The starting design is a 66-residue minibinder that lays two strands and two helices against a largely helical face of a carboxymuconolactone decarboxylase from the Terrabacteria group.

Target sequence: MARISLEHRRTVFVRAMEWYSKRKYGDVLDPGKAALHHRGVLTTMLALEGSAARWSRLDPTLKALATMVTSTQVGCSWCMDFGFWEFHHRGVAPAKLRAVPGWRDSDVYTDLERAVMDYAESATATPPTVTDEQVERLRKDLSEAELVELTAQIALENYRSRTNAALGMTSQGFKQYCEVRPA

Starting binder: STPQEQFDVDLLGIPFRFVLRPEKPFHPGDLRFFRIFGRAMDALARGDYRESERLFEEALNAVENA

This is the structural model for those sequences.
């Protein structure tokens, strides 16, 4: 499971961070517990997350699909679990979120959504395989500001997913809150 | 789903937006906690560890005394 300890002494700092996480997300997030070992990484990521949360040029569905394709390709199960829950609550169609792992074979996506998902895979490849043709296709529908936000969102998800996967973070059960609702 | 379940807190030089889940009632100390928590994180980022610890304790007091 986790490759580093997620246990911490109950200092006022740790208690405050746990309260923050519980109130914001409903649980103490395992990636947050991992980051508590390094206050500089923790504060830097909180600042970046806070800034990125205010980016608003890119359509939320495009952002969600790019993010979920990236986490799927990197193989971060924690990110896929939390991401489904988060984007579902932001109003992204569940059918589109569910189809992400096999998206090339699914009919639920628009042409632009497919182009975004393809771009996210190419930008995530190591080394990256983004082509001029891909960018030209996106520019027909996306401004330069929207493309920059899309690209930055993909890079941010690479950071999240690679960090979490390397440290052994796995699903905490967020997705299941979206899948089972008695009438 | 009310405006009272969404608020901004300055944290690390950024206005963080907090949206609490509708199914979980707003705790009386939530706004006070998050505001003080933001100041504590700012102090931590500056390396002012004594001030950050003082502020984290103050933030916890806002919700432990409610």
């Amino acid at each position: 499971m986790a490759r580093i300890s997620l246990e911490h002494r109950r200092t006022v700092f740790v208690r405050a961070m746990e309260w923050y996480s519980k109130r914001k997300y409903g649980d103490v997030l395992d990636p947050g517990k991992a980051a508590l070992h390094h206050r500089g990484v923790l504060t830097t990521m909180l600042a970046l997350e806070g800034s990125a949360a205010r980016w608003s040029r890119l359509d939320p569905t495009l952002k969600a699909l790019a993010t979920m394709v990236t986490s799927t390709q990197v193989g971060c199960s924690w990110c896929m679990d939390f991401g489904f829950w988060e984007f579902h609550h932001r109003g992204v169609a569940p059918a589109k979120l569910r189809a992400v792992p096999g998206w090339r074979d699914s009919d639920v996506y628009t042409d632009l959504e497919r182009a975004v998902m393809d771009y996210a895979e190419s930008a995530t490849a190591t080394p990256p395989t983004v082509t001029d043709e891909q960018v030209e296709r996106l520019r027909k529908d996306l401004s330069e500001a929207e493309l920059v936000e899309l690209t930055a969102q993909i890079a941010l998800e690479n950071y999240r997913s690679r960090t979490n996967a390397a440290l052994g973070m796995t699903s905490q059960g967020f997705k299941q809150y979206c899948e089972v609702r008695p009438a | 789903s009310t405006p009272q379940e969404q608020f901004d807190v300055d944290l690390l030089g950024i206005p963080f937006r907090f949206v609490l889940r509708p199914e979980k009632p707003f705790h009386p100390g939530d706004l006070r906690f998050f505001r003080i928590f933001g100041r504590a994180m700012d102090a931590l980022a500056r390396g002012d560890y004594r001030e950050s610890e003082r502020l984290f304790e103050e933030a916890l007091n806002a919700v432990e005394n409610a």

The binder's second strand runs past target L46, A47, G50, S51 and R54. Its first helix sets F33, F34 and F37 against target A16, M17, W19 and Y20, with binder D30 pairing with target R23 nearby. The second helix covers target V12, F13, R15, A16 and W19. All structures here are modelled, and every verdict on binding is computed from them, not measured. Each variant is compared with its parent, the best design so far, and mutations always refer to the binder.

## Variant 1: D30W

D30 lies against target R23 and forms a salt bridge with it. The predicted effect of tryptophan here is strongly negative, and the binder no longer settles into a reliable pose. Losing the charge pair while forcing in a bulky ring is the likely cause.

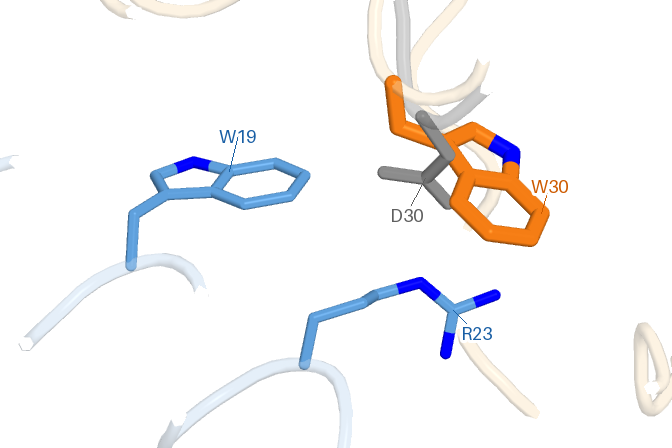
D30W beside target W19 and R23, with the old side chain gray, the new one orange and target residues blue. These views use one predicted model apiece and draw its polar contacts as dashes; only those that persist from model to model count as bonds in the text.

## Variant 2: P15N, F37I

P15 touches target R54 and hydrogen-bonds to it through the backbone, while F37 rests on target A16, M17 and Y20. The pair of mutations is expected to hurt. N15 still touches and hydrogen-bonds to R54, but I37 reaches only M17. The smaller footprint at 37 is a plausible reason, though this variant cannot separate the two changes.

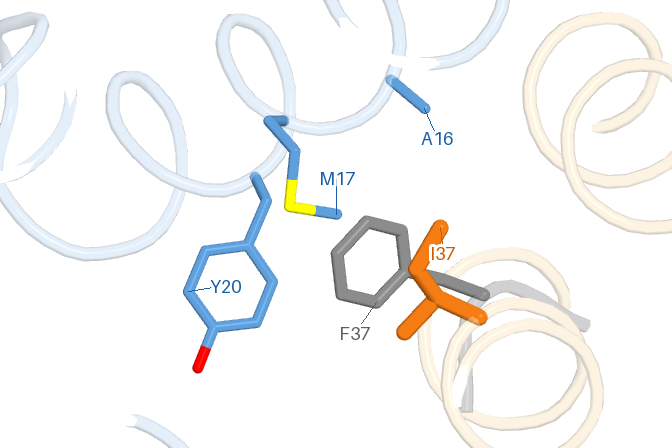
F37I with target A16, M17 and Y20.

## Variant 3: F33L, A45M

F33 sits among target A16, W19 and Y20, whereas A45 has no lasting contact. Together the mutations are predicted to be strongly deleterious, leaving the binder's placement uncertain. Leucine may fill the aromatic patch poorly, or methionine may crowd its surroundings.

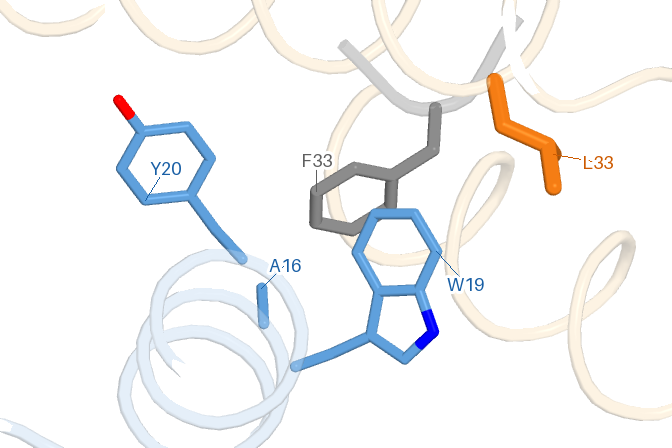
F33L with target A16, W19 and Y20.

## Variant 4: R21F, L44Y

R21, in a binder loop, leans on target W85 and pairs with target E86. L44, on the first helix, touches target F13, R39 and T43. This variant is superior by the score and becomes the parent.

F21 gives up the salt bridge but nestles among target Y25, G26, W85 and Y177, and its backbone hydrogen-bonds to those of target R23 and K24. The binder's own K24 gains a backbone hydrogen bond to target R23. Y44 keeps leucine's contacts and adds a hydrogen bond to R39, although the second helix loses several contacts with target V12. The ring at 21 probably anchors the loop, and the hydroxyl at 44 suits a partly polar site, but their shares of the gain are unknown.

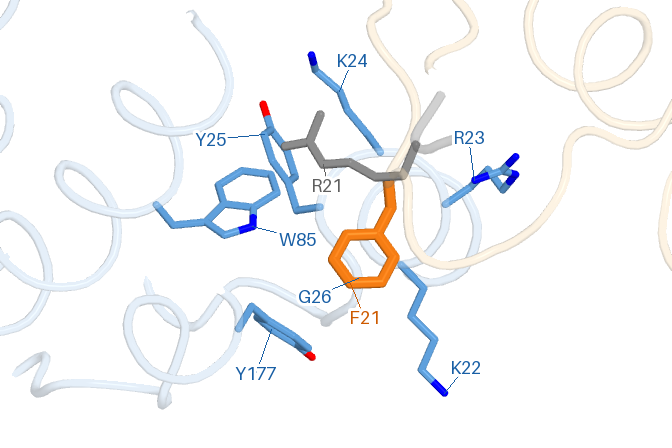
R21F with target R23, K24, Y25, G26, W85 and Y177.

## Variant 5: E5R, E53D

E5 makes no steady contact, and E53 only grazes target V12. The predicted effect is negative. D53 still grazes V12, while R5 brings a positive charge close to target R23, and binder F21 loses its hydrogen bonds to that residue. Repulsion may unsettle the loop, though E53D could carry its own cost.

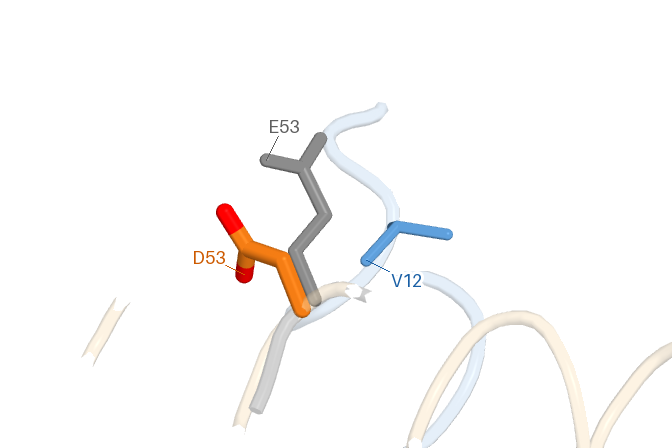
E53D with target V12.

## Variant 6: F16M, D30E, F33Y

F16 lies on target L46 and G50, D30 pairs with target R23, and F33 meets target A16, W19 and Y20. The combination is inferior by the score.

M16 trades L46 for target A47, E30 keeps the salt bridge and adds W19, and Y33 swaps its packing against A16 for a hydrogen bond to that residue's backbone. The strand seems to shift: binder R17 now engages target G50, A53 and R54, while binder L12 and I14 lose contacts. The new interactions may not repay the lost hydrophobic packing, but no single mutation can be blamed.

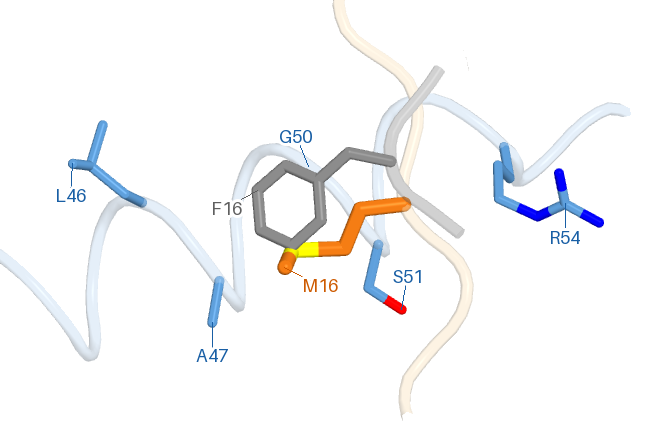
F16M with target L46, A47, G50, S51 and R54, the old binder laid onto the new pose.

## Variant 7: T2S, E53D

T2 has no regular partner on the target, and E53 just brushes target V12. These mutations are predicted to be deleterious. S2 stays unengaged, and D53 lightly touches target V12 and R39. Elsewhere, binder I14 loses target A47, and binder F21 loses its bond to the backbone of target R23. The local contacts do not explain the decline.

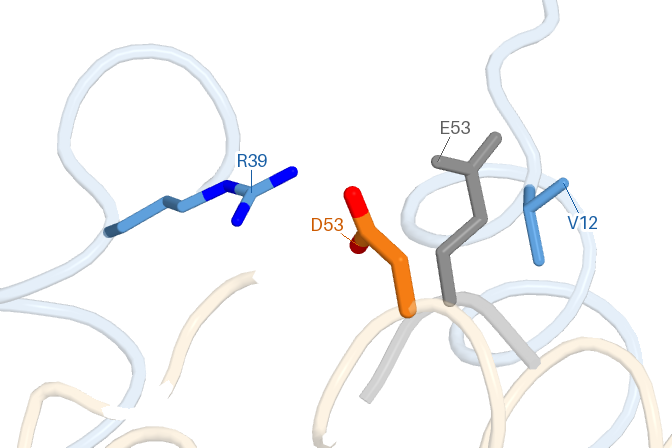
E53D with target V12 and R39.

## Variant 8: F37I

F37 spans target A16, M17 and Y20. On its own, isoleucine here is expected to hurt. I37 keeps M17 and Y20 but misses A16, and the strand contacts rearrange, with binder L11 and R17 gaining while L12 and I14 lose. A short, branched side chain probably cannot cover the target helix as the flat ring does, which also fits variant 2.

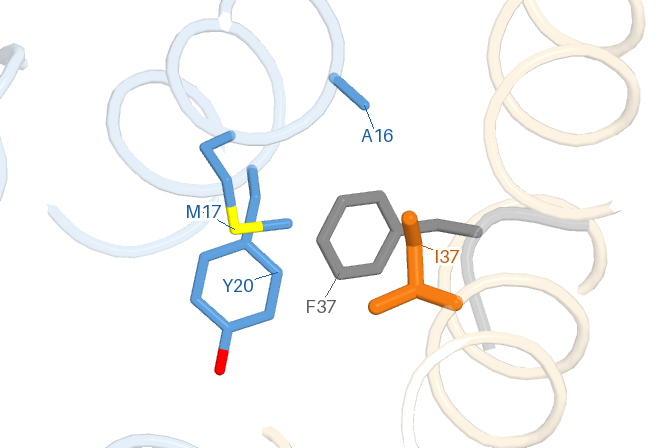
F37I against target A16, M17 and Y20.

## Variant 9: P15F, K24L, F34A

P15 rests on target R54, binder K24 touches target R23 and makes a backbone hydrogen bond to it, and F34 lies against target W19, Y20 and R23. The predicted effect is strongly negative, and no dependable pose emerges. Stripping the ring from 34 plausibly hollows out the interface, though replacing the proline or lysine could also contribute.

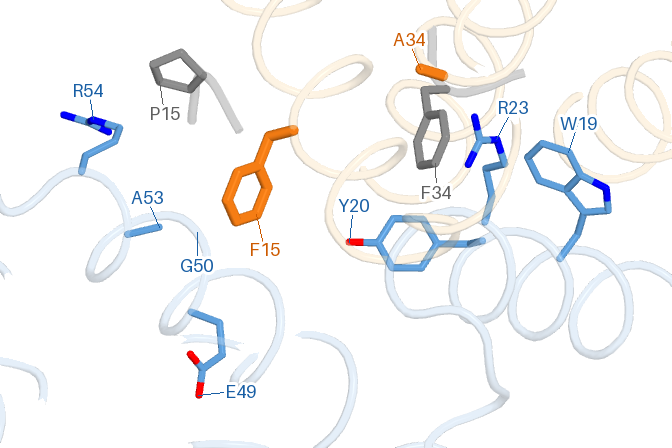
F34A and P15F with target W19, Y20, R23, G50 and R54, the variant laid onto the parent's pose.

## Variant 10: T2S

T2, near the binder's N terminus, makes no lasting target contact. Serine alone is predicted to be neutral, so the parent stays. S2 makes no contact either. This points to E53D as the likely liability in variant 7, perhaps because aspartate supports a helix less well than glutamate.

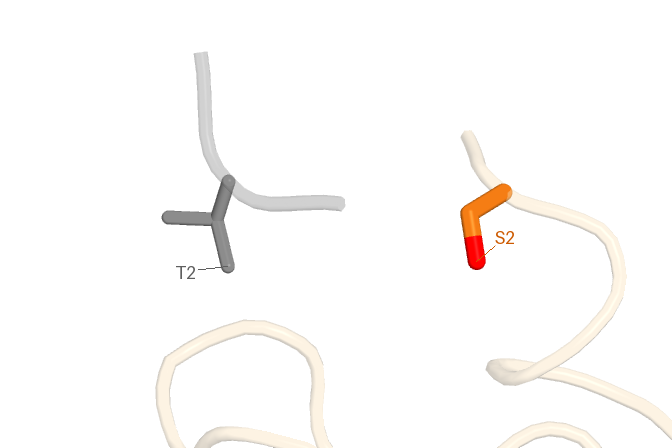
T2S, the old binder laid onto the new pose, with no target residue close enough to draw.

## Variant 11: D10R

D10, on the first strand, has no steady partner on the target. The charge reversal is expected neither to help nor to hurt, and is not kept. R10 finds no partner either, which probably explains the indifference.

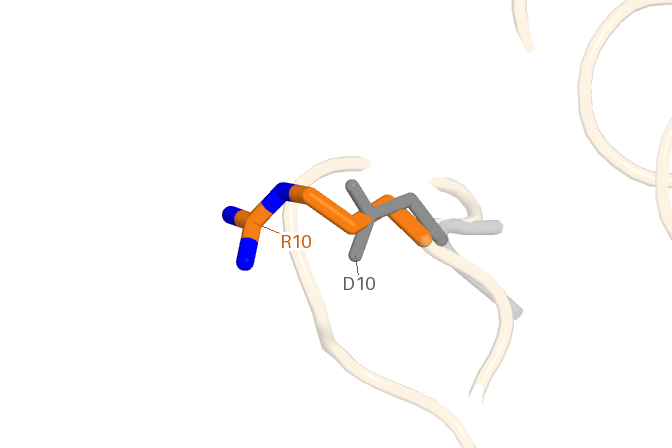
D10R, with no target residue near enough to show.

## Variant 12: E23W, D30W, F37K

Binder E23 forms a salt bridge with target R181, D30 forms another with target R23, and F37 covers target A16, M17 and Y20. The variant is far inferior by the score and cannot be placed with confidence. D30W was already very costly alone in the starting design. Removing a second acid and putting lysine on a hydrophobic patch may add to the damage.

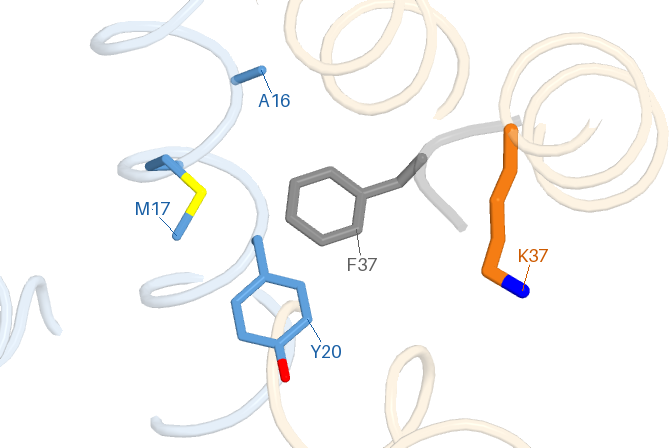
F37K with target A16, M17 and Y20, the variant laid onto the parent's pose.

## Variant 13: Q4E, L11M, I14V

Q4 and L11 lack steady contacts, while I14, on the second strand, touches target A47 and S51. The predicted effect is positive, and all three mutations pass into the new parent. E4 remains unengaged, M11 grazes target Y20, and V14 keeps both contacts while adding target G50. The smaller valine may let the strand lie closer to this flat stretch of helix, but its contribution is not isolated.

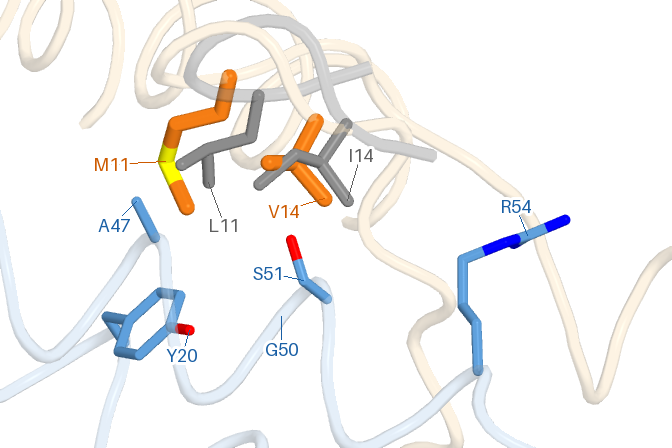
I14V and L11M with target Y20, A47, G50, S51 and R54.

## Variant 14: D30Q, F56Y, L60F

D30 pairs with target R23. On the second helix, F56 touches target V12, F13 and A16, and L60 touches target R15 and A16. The set is predicted to be strongly deleterious, with no trustworthy pose to inspect. Glutamine cannot make the salt bridge, and an added hydroxyl and a bigger side chain may crowd the area around A16. Any of these could be responsible.

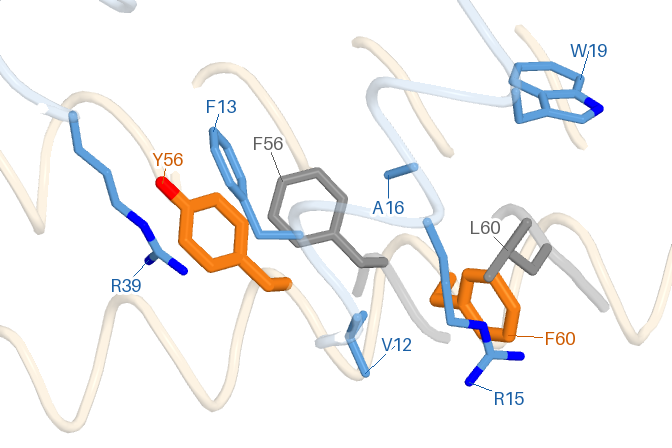
F56Y and L60F with target V12, F13, R15, A16, W19 and R39.

## Variant 15: N61D

N61 sits on the second helix without a steady target contact. Aspartate leaves the design about level by the score, and the parent is retained. D61 also has no partner, so the added charge presumably matters little.

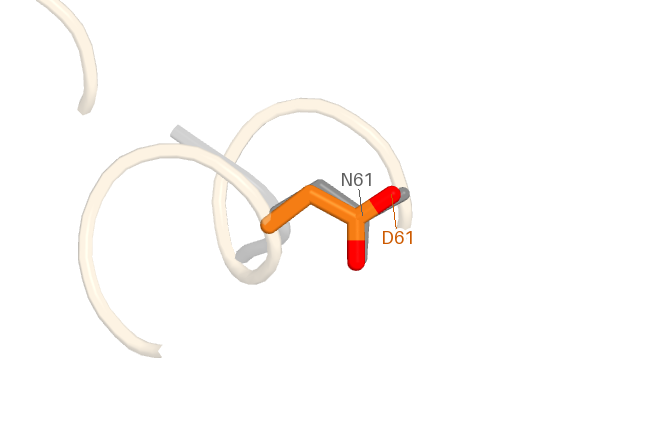
N61D, with no target residue within drawing range.

## Variant 16: G29A

G29, on the first helix just before D30, makes no lasting contact with the target. Alanine is predicted to be beneficial and is carried forward. A29 makes no contact itself, though binder L60 now reaches target W19. The benefit may be indirect: alanine favors a helix more than glycine does, and could steady the segment bearing D30, F33 and F34.

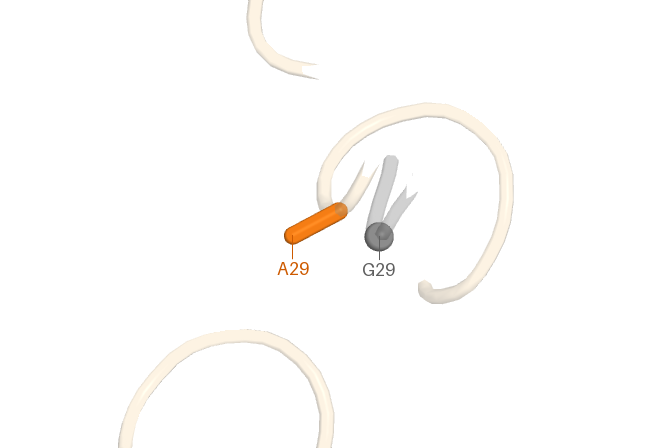
G29A, with no target residue close enough to appear.

## Variant 17: E5R, K24Q, E53D

E5 is unengaged, binder K24 makes a backbone hydrogen bond to target R23, and E53 skims target V12. Together the mutations are expected to hurt. R5 has no steady contact, Q24 hydrogen-bonds to R23, and D53 now rests on V12, while binder F21 loses a backbone hydrogen bond to R23. Every variant carrying E53D falls behind its parent and loses some bonding between F21 and R23, though the contacts do not show how the two are linked.

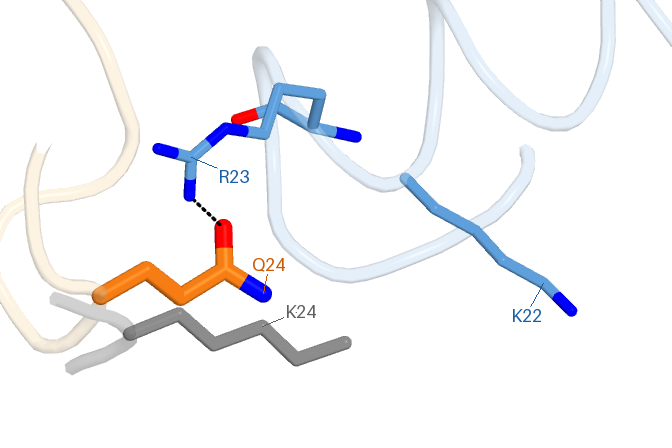
K24Q with target K22 and R23.

## The final design and what the target wants

The best design is variant 16, which carries Q4E, L11M, I14V, R21F, G29A and L44Y. It is far superior to the start by the score, and its interface is predicted with confidence.

Final binder: STPEEQFDVDMLGVPFRFVLFPEKPFHPADLRFFRIFGRAMDAYARGDYRESERLFEEALNAVENA

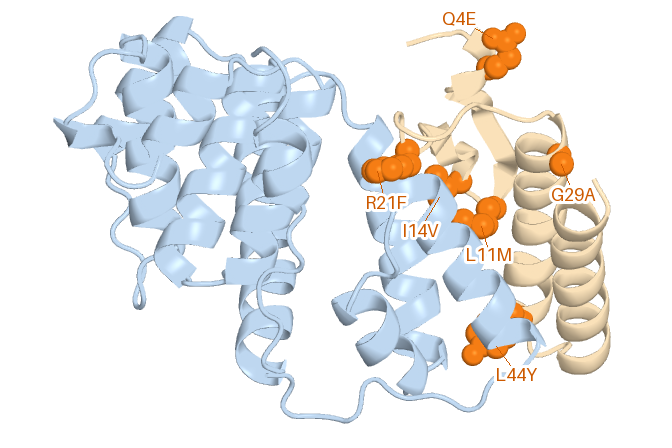
The final complex, with the target pale blue, the binder pale orange and side chains that differ from the start as orange spheres.

The predictions favor an aromatic core, with binder F33, F34 and F37 covering target A16, M17, W19 and Y20, and an aspartate at binder position 30 pairing with target R23. Around that core, they favor phenylalanine at 21 against target Y25, W85 and Y177, together with tyrosine at 44 reaching target R39. In the best model, binder V14 and F16 give hydrophobic cover around target G50, binder F56 and L60 flank target A16, and binder E64 pairs with target R15. Alanine is preferred to glycine at 29, even without a direct contact.

The clearest things to avoid are tryptophan at 30 and isoleucine at 37, each predicted to be harmful alone. Evidence from combined mutations also argues against aspartate at 53 and, less directly, against shrinking 33 or 34, enlarging 56 and 60, or placing a positive charge near target R23. The substitutions tried singly at binder positions 2, 10 and 61 are expected to make little difference.